Engineer: The target is an HMA domain-containing protein from Sutterellaceae, possibly just one domain of it: MVKMTVGVKGMMCAMCESHVAGAVRDKFEVEKVKADKGKENCVVIAAREIPETELRAAIDATGYETTSYQSEPYEKKGFFSKLFG

The starting antibody Fv is: VH: DVQLQESGPSLVKPSQTLSLTCSVTGDSITSGFWSWIRKFPGNRLEYMGYVNRRGTAYYNPSLKSRISITRDTSKNQYYLDLNSVTTEDTATYYCANIDYDYWGQGTLVTVSA VL: DIVLTQSPATLSVTPGNSVSLSCRASQSSENPAHWYQQKSHESPRLLIKATSELASGIPSRFSGSGSGTDFTLSINSVETEDFGMYFCQQFYGFHYTFGGGTKLEIK

The two are predicted to dock like this:
Amino acid sequence: MVKMTVGVKGMMCAMCESHVAGAVRDKFEVEKVKADKGKENCVVIAAREIPETELRAAIDATGYETTSYQSEPYEKKGFFSKLFG
Amino acid sequence: DVQLQESGPSLVKPSQTLSLTCSVTGDSITSGFWSWIRKFPGNRLEYMGYVNRRGTAYYNPSLKSRISITRDTSKNQYYLDLNSVTTEDTATYYCANIDYDYWGQGTLVTVSA
Amino acid sequence: DIVLTQSPATLSVTPGNSVSLSCRASQSSENPAHWYQQKSHESPRLLIKATSELASGIPSRFSGSGSGTDFTLSINSVETEDFGMYFCQQFYGFHYTFGGGTKLEIK
């Protein structure tokens, strides 16, 4: 599993988080997506890394500006997640 | 104090282009998503499309071949053009910013020979 | 694309009774659903945002619930001012989608 964190500016309303999260989920197969206007980011957990250019383009298309991208290994806690590794 | 007002013709002939203007006061149209929605005589709502904060337009796939949404930031206005109308396009047309629940009062457009 | 199917199409109710309106999405998006009321000769008005949050100024007799593909608007003790059209709405991909609507009318 991979955890990607994208910086996102301009989410000023509650529905703004849904626009960002929904755009990511529409374009990519992901385990979890959470956009957070207070933290000014969108966290994406998926089986494979989504390249920076592709993930930022999907979010930028909403009209909210991406500012950064980080990717790191992520291990889903639990007995079964280790069995698939 | 954000207000939206639709303007344009109330009667359009079949095969013509329906053109509407939304005038926005109290907020900049560069700060949100600005939409066109229509209500048919049977009370069904149809989302037509929007222009986002960068001026990029997104359309309902059922209308994609006939619709254009544009904006003029200097006038704080955005526009609907719907080509090749038929009587089935008769509806009340709303401009809106759905994310903040801002709606115009709507304008009835009748498509009739 | 998502299709939102609302049922019933028409719901007749005596004031004071409680009702539930259904909205079913054609696929799960994990996005919330929103609910709008539209009375005759008025613009739509947001009732419930993010599946279960009351919009500003909306009476507490309205409530929303659901997840995945199934969403419900509940009205506890319907009042005469509640009659009109009700629409669910989602944003999925790059598109807003409205349901077909439920007409709430006096029995």
């Amino acid at each position: 599993m991979v955890k990607m964190t994208v910086g996102v500016k301009g989410m000023m309303c509650a529905m703004c988080e849904s626009h960002v999260a929904g755009a990511v989920r529409d374009k990519f197969e992901v385990e979890k997506v959470k956009a957070d206007k207070g933290k000014e980011n969108c966290v994406v957990i998926a089986a494979r890394e989504i390249p920076e250019t592709e993930l930022r383009a999907a979010i930028d298309a909403t009209g909210y500006e991406t500012t950064s991208y980080q990717s790191e290994p992520y291990e889903k806690k639990g007995f079964f997640s280790k069995l698939f590794g | 104090d954000v207000q939206l007002q639709e303007s344009g013709p109330s009667l359009v002939k079949p095969s013509q282009t329906l053109s509407l203007t939304c005038s926005v006061t109290g907020d900049s149209i560069t700060s949100g998503f600005w939409s066109w929605i229509r209500k048919f005589p049977g009370n069904r709502l149809e989302y037509m499309g929007y222009v986002n904060r960068r001026g990029t337009a997104y359309y309902n796939p059922s209308l994609k071949s006939r619709i254009s949404i544009t904006r003029d930031t200097s006038k704080n206005q955005y526009y609907l053009d719907l080509n090749s109308v038929t009587t089935e396009d008769t509806a009340t047309y709303y401009c809106a910013n759905i994310d903040y629940d801002y709606w115009g009062q709507g304008t009835l457009v009748t498509v009739s020979a | 694309d998502i299709v939102l199917t609302q049922s019933p199409a028409t719901l007749s109710v005596t004031p004071g009774n409680s009702v539930s309106l259904s909205c079913r999405a054609s696929q799960s998006s994990e996005n919330p659903a929103h609910w709008y009321q539209q009375k005759s000769h008025e613009s739509p008005r947001l009732l419930i945002k993010a599946t279960s949050e009351l919009a500003s100024g909306i009476p507490s007799r309205f409530s929303g619930s659901g997840s995945g593909t199934d969403f419900t608007l509940s009205i506890n003790s319907v009042e005469t001012e509640d009659f009109g059209m009700y629409f669910c709405q989602q944003f999925y991909g790059f598109h807003y989608t409205f349901g077909g609507g439920t007409k709430l009318e006096i029995k």

Where does it sit?

Analyst: Mainly against two target helices, one bearing Met15, His19, Ala23 and Arg25, the other Ala61 and Thr62, plus neighbouring loops. VH CDR-H2 meets the stretch from Ala61 to Tyr64, while CDR-H3 and VL gather around Met15 and His19. Numbering runs sequentially along each chain. Every structure here, and every gain or loss in binding, is computed rather than measured.

Engineer: What does VH R54H do?

Analyst: It is predicted to impair binding. In CDR-H2, histidine rests against target Gly63 as arginine does. Elsewhere, VH Asp99 loses target Met15 but gains a hydrogen bond to Tyr64, and VH Phe33 and Asn52 reach Gly63. These mixed shifts offer no clear explanation, and the starting design remains the incumbent.

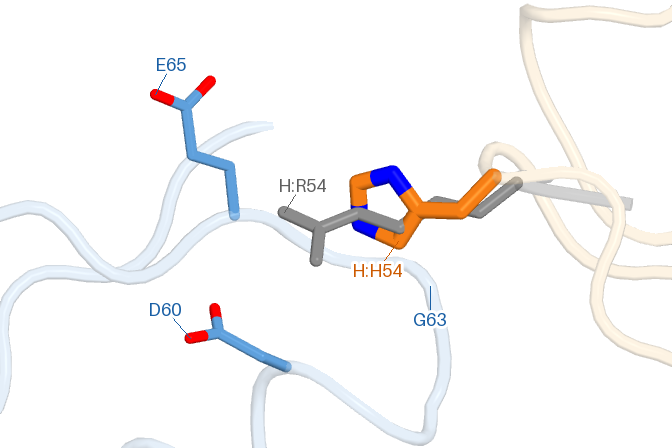
VH R54H near target Asp60, Gly63 and Glu65, with the old side chain gray, the new one orange and target residues blue. Each close-up shows one of several predicted models, with close polar atoms joined by dashes; the text counts only contacts that most of the models share.

Engineer: And VH F33L, in CDR-H1?

Analyst: That replacement is predicted to be damaging. Phenylalanine lies against target His19 and Tyr64, whereas leucine keeps His19 and trades Tyr64 for Thr62. Despite some new contacts elsewhere, the salt bridge from VL Glu30 to target Arg25 also disappears. A flat ring probably fits between the two aromatic target residues better than a branched chain.

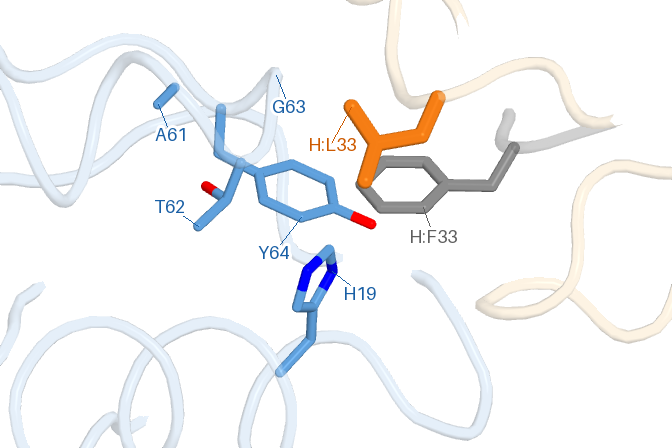
VH F33L with target His19, Thr62 and Tyr64.

Engineer: How does VL F91Y fare?

Analyst: It is predicted to improve binding. This CDR-L3 phenylalanine touches only target His19, while tyrosine also reaches Met15 and Ser18. The hydroxyl plausibly extends the ring's coverage of the helix, although it makes no evident hydrogen bond. VH Arg53 also gains a backbone-to-backbone hydrogen bond with target Thr62. This candidate becomes the incumbent.

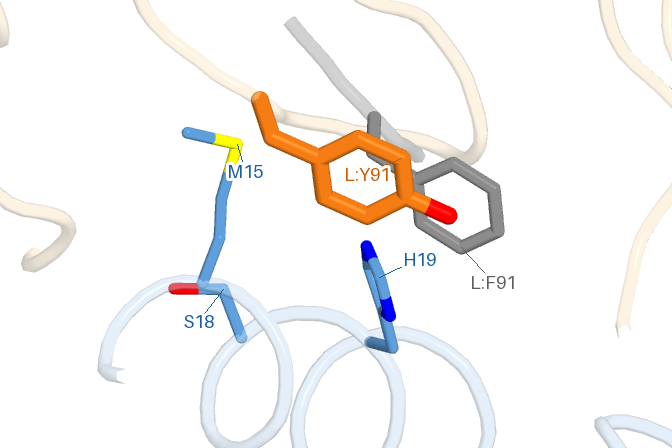
VL F91Y with target Met15, Ser18 and His19.

Engineer: What about reversing a CDR-L1 charge with VL E30K?

Analyst: Binding is predicted to be severely impaired. Glutamate forms a salt bridge with target Arg25, but lysine only grazes Arg25 and Glu31. The likely cause is that an attractive pair gives way to two positive charges side by side.

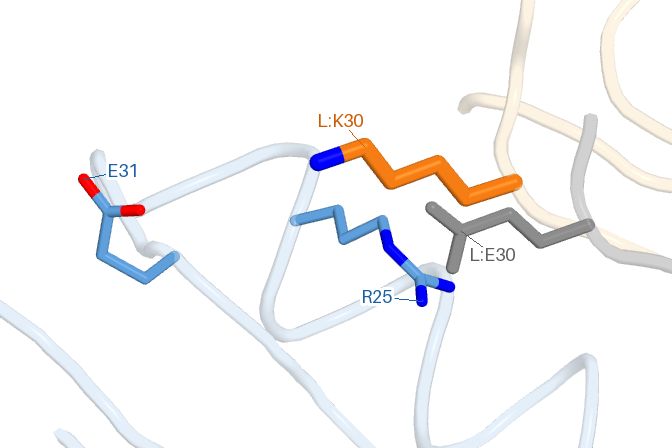
VL E30K with target Arg25 and Glu31.

Engineer: Suppose CDR-H3 takes VH D99I.

Analyst: The replacement is predicted to be highly damaging. The incumbent's aspartate nestles against target Cys13 and Met15, and with isoleucine no reliable binding arrangement emerges. Those sulfur-bearing neighbours might suggest a hydrophobic pocket, but target His19 is also close, so a small polar group may be needed.

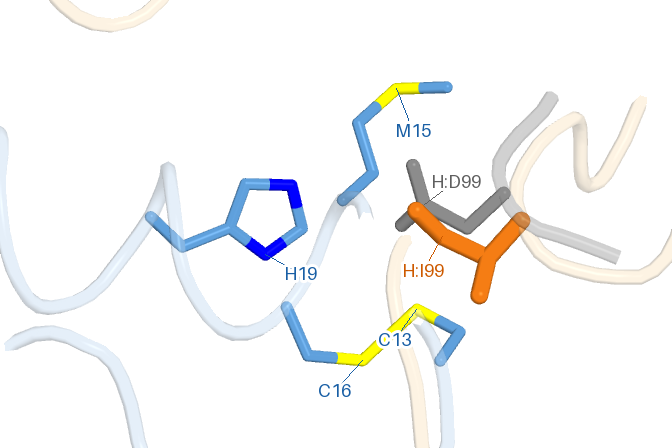
VH D99I overlaid on the earlier pose, with target Cys13, Met15 and His19.

Engineer: What happens with VH D99M + VL Y91P + VL F94R?

Analyst: Together they are predicted to impair binding greatly, and the complex cannot be placed with confidence. The candidate gives up the aspartate beside target Cys13 and Met15, the tyrosine across Met15, Ser18 and His19, and the CDR-L3 phenylalanine against Ala23 and Asp26. No single replacement can be assigned the blame.

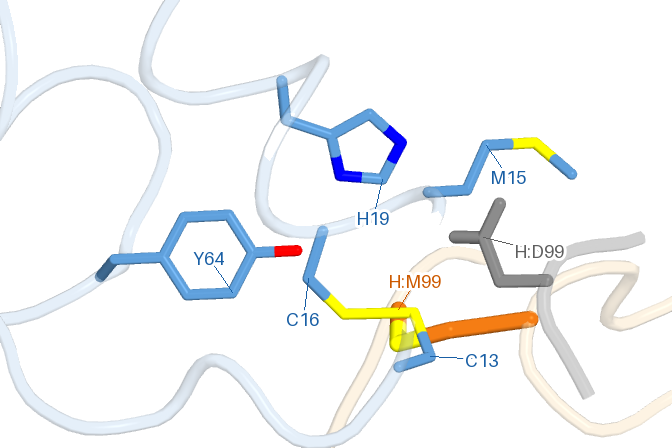
VH D99M overlaid on the earlier pose, with target Cys13, Met15 and His19.

Engineer: And VH N52R + VH D99P + VL F94I?

Analyst: This set is predicted to be very damaging, again leaving the docking uncertain. The incumbent's VH Asn52 hydrogen-bonds to the backbone of target Ala61 and touches Thr62. Arginine is much bulkier, proline constrains CDR-H3, and isoleucine removes the ring beside target Ala23 and Asp26. Any of these could contribute.

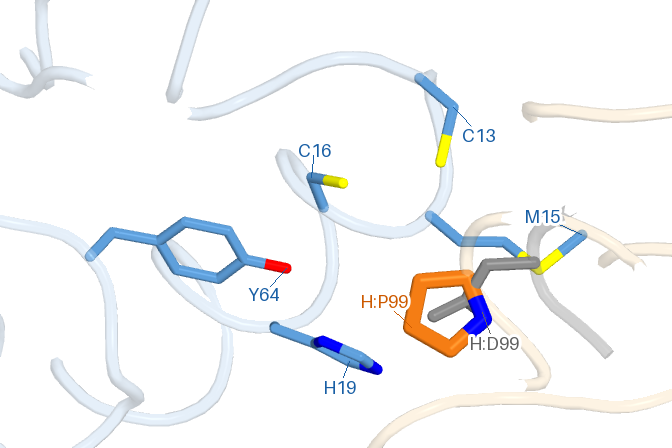
VH D99P with target Cys13, Met15 and His19.

Engineer: What comes of VL H34M?

Analyst: It is predicted to impair binding. Both residues at this CDR-L1 position touch target Met15, but with methionine, VH Ile98 loses its own contact there. Perhaps the rigid histidine ring shapes the pocket for Met15 better than a flexible chain.

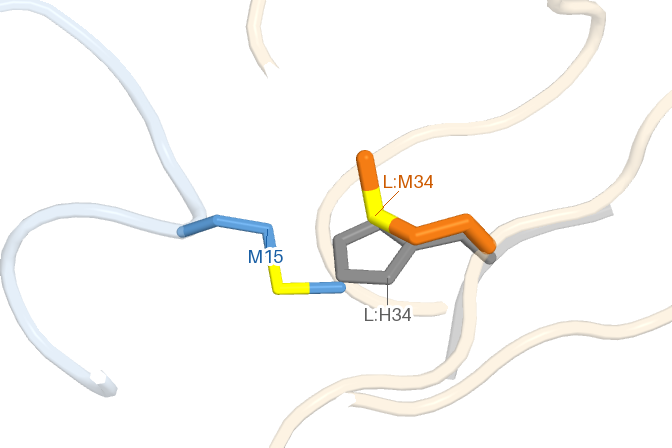
VL H34M with target Met15.

Engineer: How about VH R53S, in CDR-H2?

Analyst: The change is predicted to be damaging. Arginine lies along target Gly63 and Tyr64, with hydrogen bonds to the backbone of Thr62 and Gly63. Serine retains only the Gly63 bond. VH Arg54 picks up a salt bridge with target Asp60, but VL Tyr91 and Tyr96 lose Met15. The long side chain seems to help seat the whole Fv.

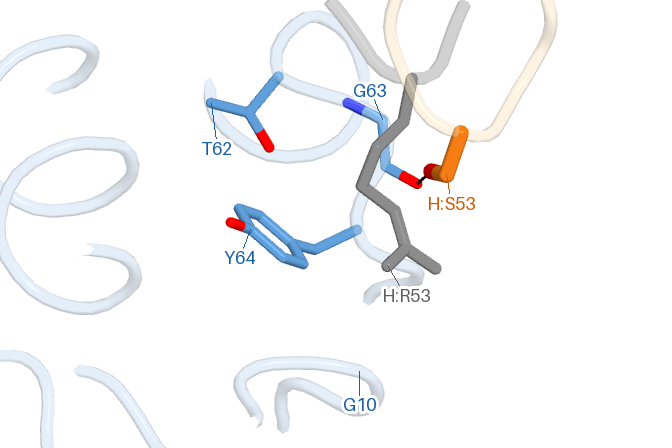
VH R53S with target Thr62, Gly63 and Tyr64.

Engineer: What does VH R54H do now that VL Tyr91 is present?

Analyst: Here it is predicted to impair binding sharply. In this incumbent, arginine hydrogen-bonds to the backbone of target Asp60 and touches Ala61 and Gly63, while histidine yields no dependable pose. Its stiff ring may fit poorly against this stretch of backbone, which would suit both histidine results.

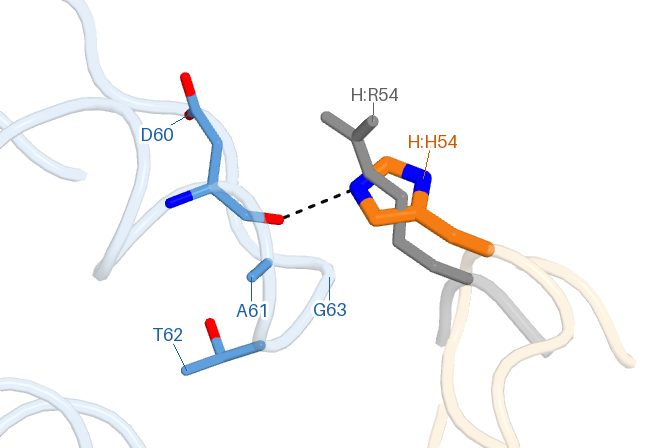
VH R54H with target Asp60, Ala61 and Gly63.

Engineer: And lengthening an amide with VH N52Q?

Analyst: That is predicted to be highly damaging. Glutamine keeps the hydrogen bond to the backbone of target Ala61 but loses contact with Thr62. VH Arg53 also loses its bond to Thr62, and VH Ile98 and VL Tyr91 come away from target Met15. One extra methylene may be enough to displace a closely fitted loop.

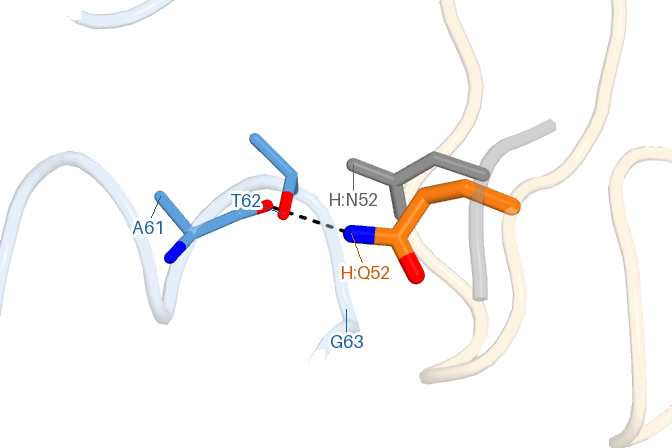
VH N52Q with target Ala61, Thr62 and Gly63.

Engineer: What is the effect of VL Y96R?

Analyst: Binding is predicted to be greatly impaired. This CDR-L3 tyrosine leans on target Met15 and hydrogen-bonds to His19, and the arginine candidate has no convincing bound arrangement. Tyrosine offers both a nonpolar face and a polar tip, which a flexible, positively charged chain probably cannot replace here.

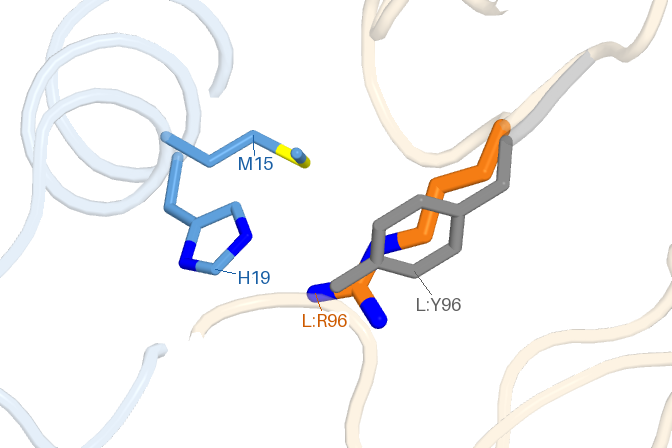
VL Y96R overlaid on the earlier pose, with target Met15 and His19.

Engineer: What about VH R54S + VH T56I + VL F94K?

Analyst: The combination is predicted to be advantageous. VH Ser54 hydrogen-bonds to the backbone of target Ala61 and Gly63, replacing arginine's bond to Asp60. VH Ile56 just brushes Ala61, where threonine has no consistent target contact. VL Lys94 gives up phenylalanine's contact with target Ala23 but forms a salt bridge with Asp26. VH Asp99 and VL Tyr96 also close against target His19. The new polar interactions are plausible contributors, but no candidate separates the replacements. All three carry forward in the new incumbent.

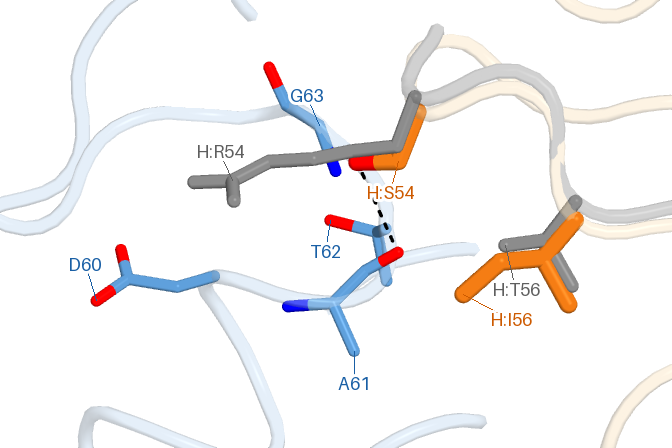
VH R54S + VH T56I with target Asp60, Ala61 and Gly63.

Engineer: How does the similarly shaped replacement VH D99N fare?

Analyst: It is predicted to be severely damaging. Aspartate now touches target Cys13, Met15 and His19 and hydrogen-bonds to His19, whereas asparagine gives no trustworthy pose. Since size barely changes, the carboxylate itself probably matters, consistent with the isoleucine, methionine and proline candidates.

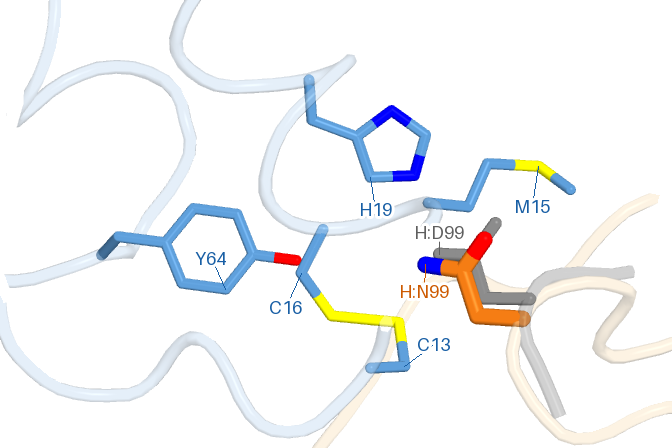
VH D99N overlaid on the earlier pose, with target Cys13, Met15 and His19.

Engineer: And VH N52R by itself?

Analyst: Alone, it is predicted to impair binding drastically, and the Fv's placement becomes uncertain. As with glutamine, the longer side chain probably cannot fit where asparagine meets target Ala61 and Thr62.

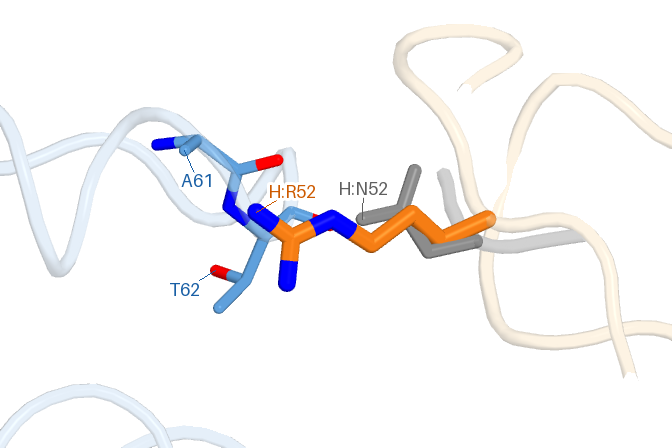
VH N52R overlaid on the earlier pose, with target Ala61 and Thr62.

Engineer: What does VH R53S do alongside VH Ser54?

Analyst: In this setting it is predicted to be highly damaging. Arginine's hold on target Thr62, Gly63 and Tyr64 dwindles to a glancing touch on Gly63, and VH Ser54 loses its hydrogen bond to Gly63 too. The penalty may be larger than before because VH Arg54 is no longer there to compensate.

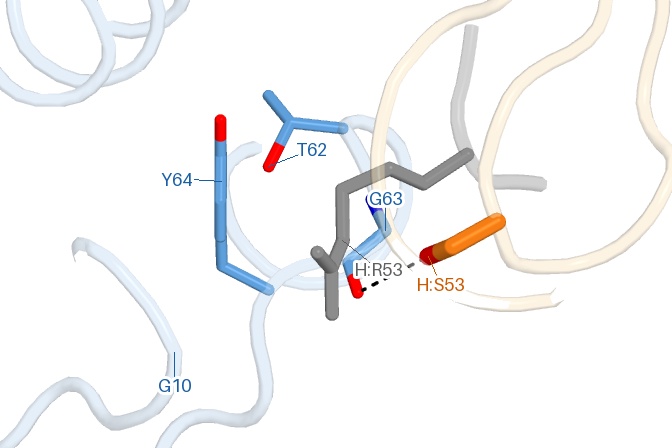
VH R53S with target Thr62, Gly63 and Tyr64.

Engineer: Which design comes out best overall?

Analyst: The incumbent carrying VH R54S + VH T56I + VL F91Y + VL F94K. It is predicted to bind far better than the start, with moderate confidence in the modelled interface. Its sequence is: VH: DVQLQESGPSLVKPSQTLSLTCSVTGDSITSGFWSWIRKFPGNRLEYMGYVNRSGIAYYNPSLKSRISITRDTSKNQYYLDLNSVTTEDTATYYCANIDYDYWGQGTLVTVSA VL: DIVLTQSPATLSVTPGNSVSLSCRASQSSENPAHWYQQKSHESPRLLIKATSELASGIPSRFSGSGSGTDFTLSINSVETEDFGMYFCQQYYGKHYTFGGGTKLEIK

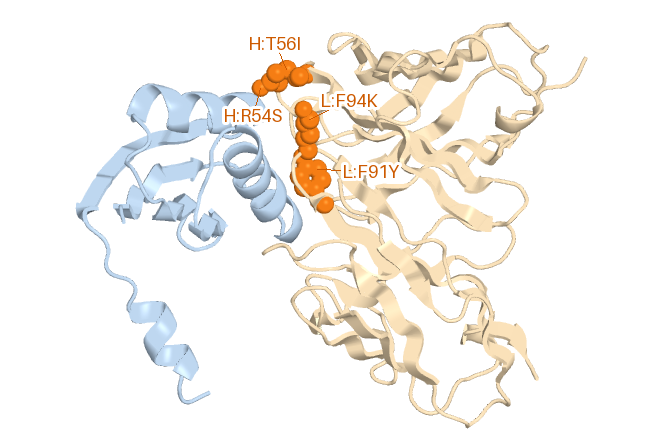
The final complex, with the target pale blue, the Fv pale orange and side chains differing from the start shown as orange spheres.

Engineer: So what does this target want from a binder?

Analyst: Around target Met15 and His19, the predictions favor a carboxylate at VH 99, tyrosines at VL 91 and 96, phenylalanine at VH 33 and histidine at VL 34. Along target Ala61 to Tyr64, they favor a short asparagine at VH 52 and a long arginine at VH 53. At the charged edge, they favor VL Glu30 opposite target Arg25. VL Lys94 opposite target Asp26, VH Ser54 and VH Ile56 are supported only as a group.

They argue against neutralising VH 99, lengthening VH 52, shortening VH 53, putting histidine at VH 54, reversing the charge at VL 30, or trading the rings around target Met15 and His19 for non-aromatic side chains.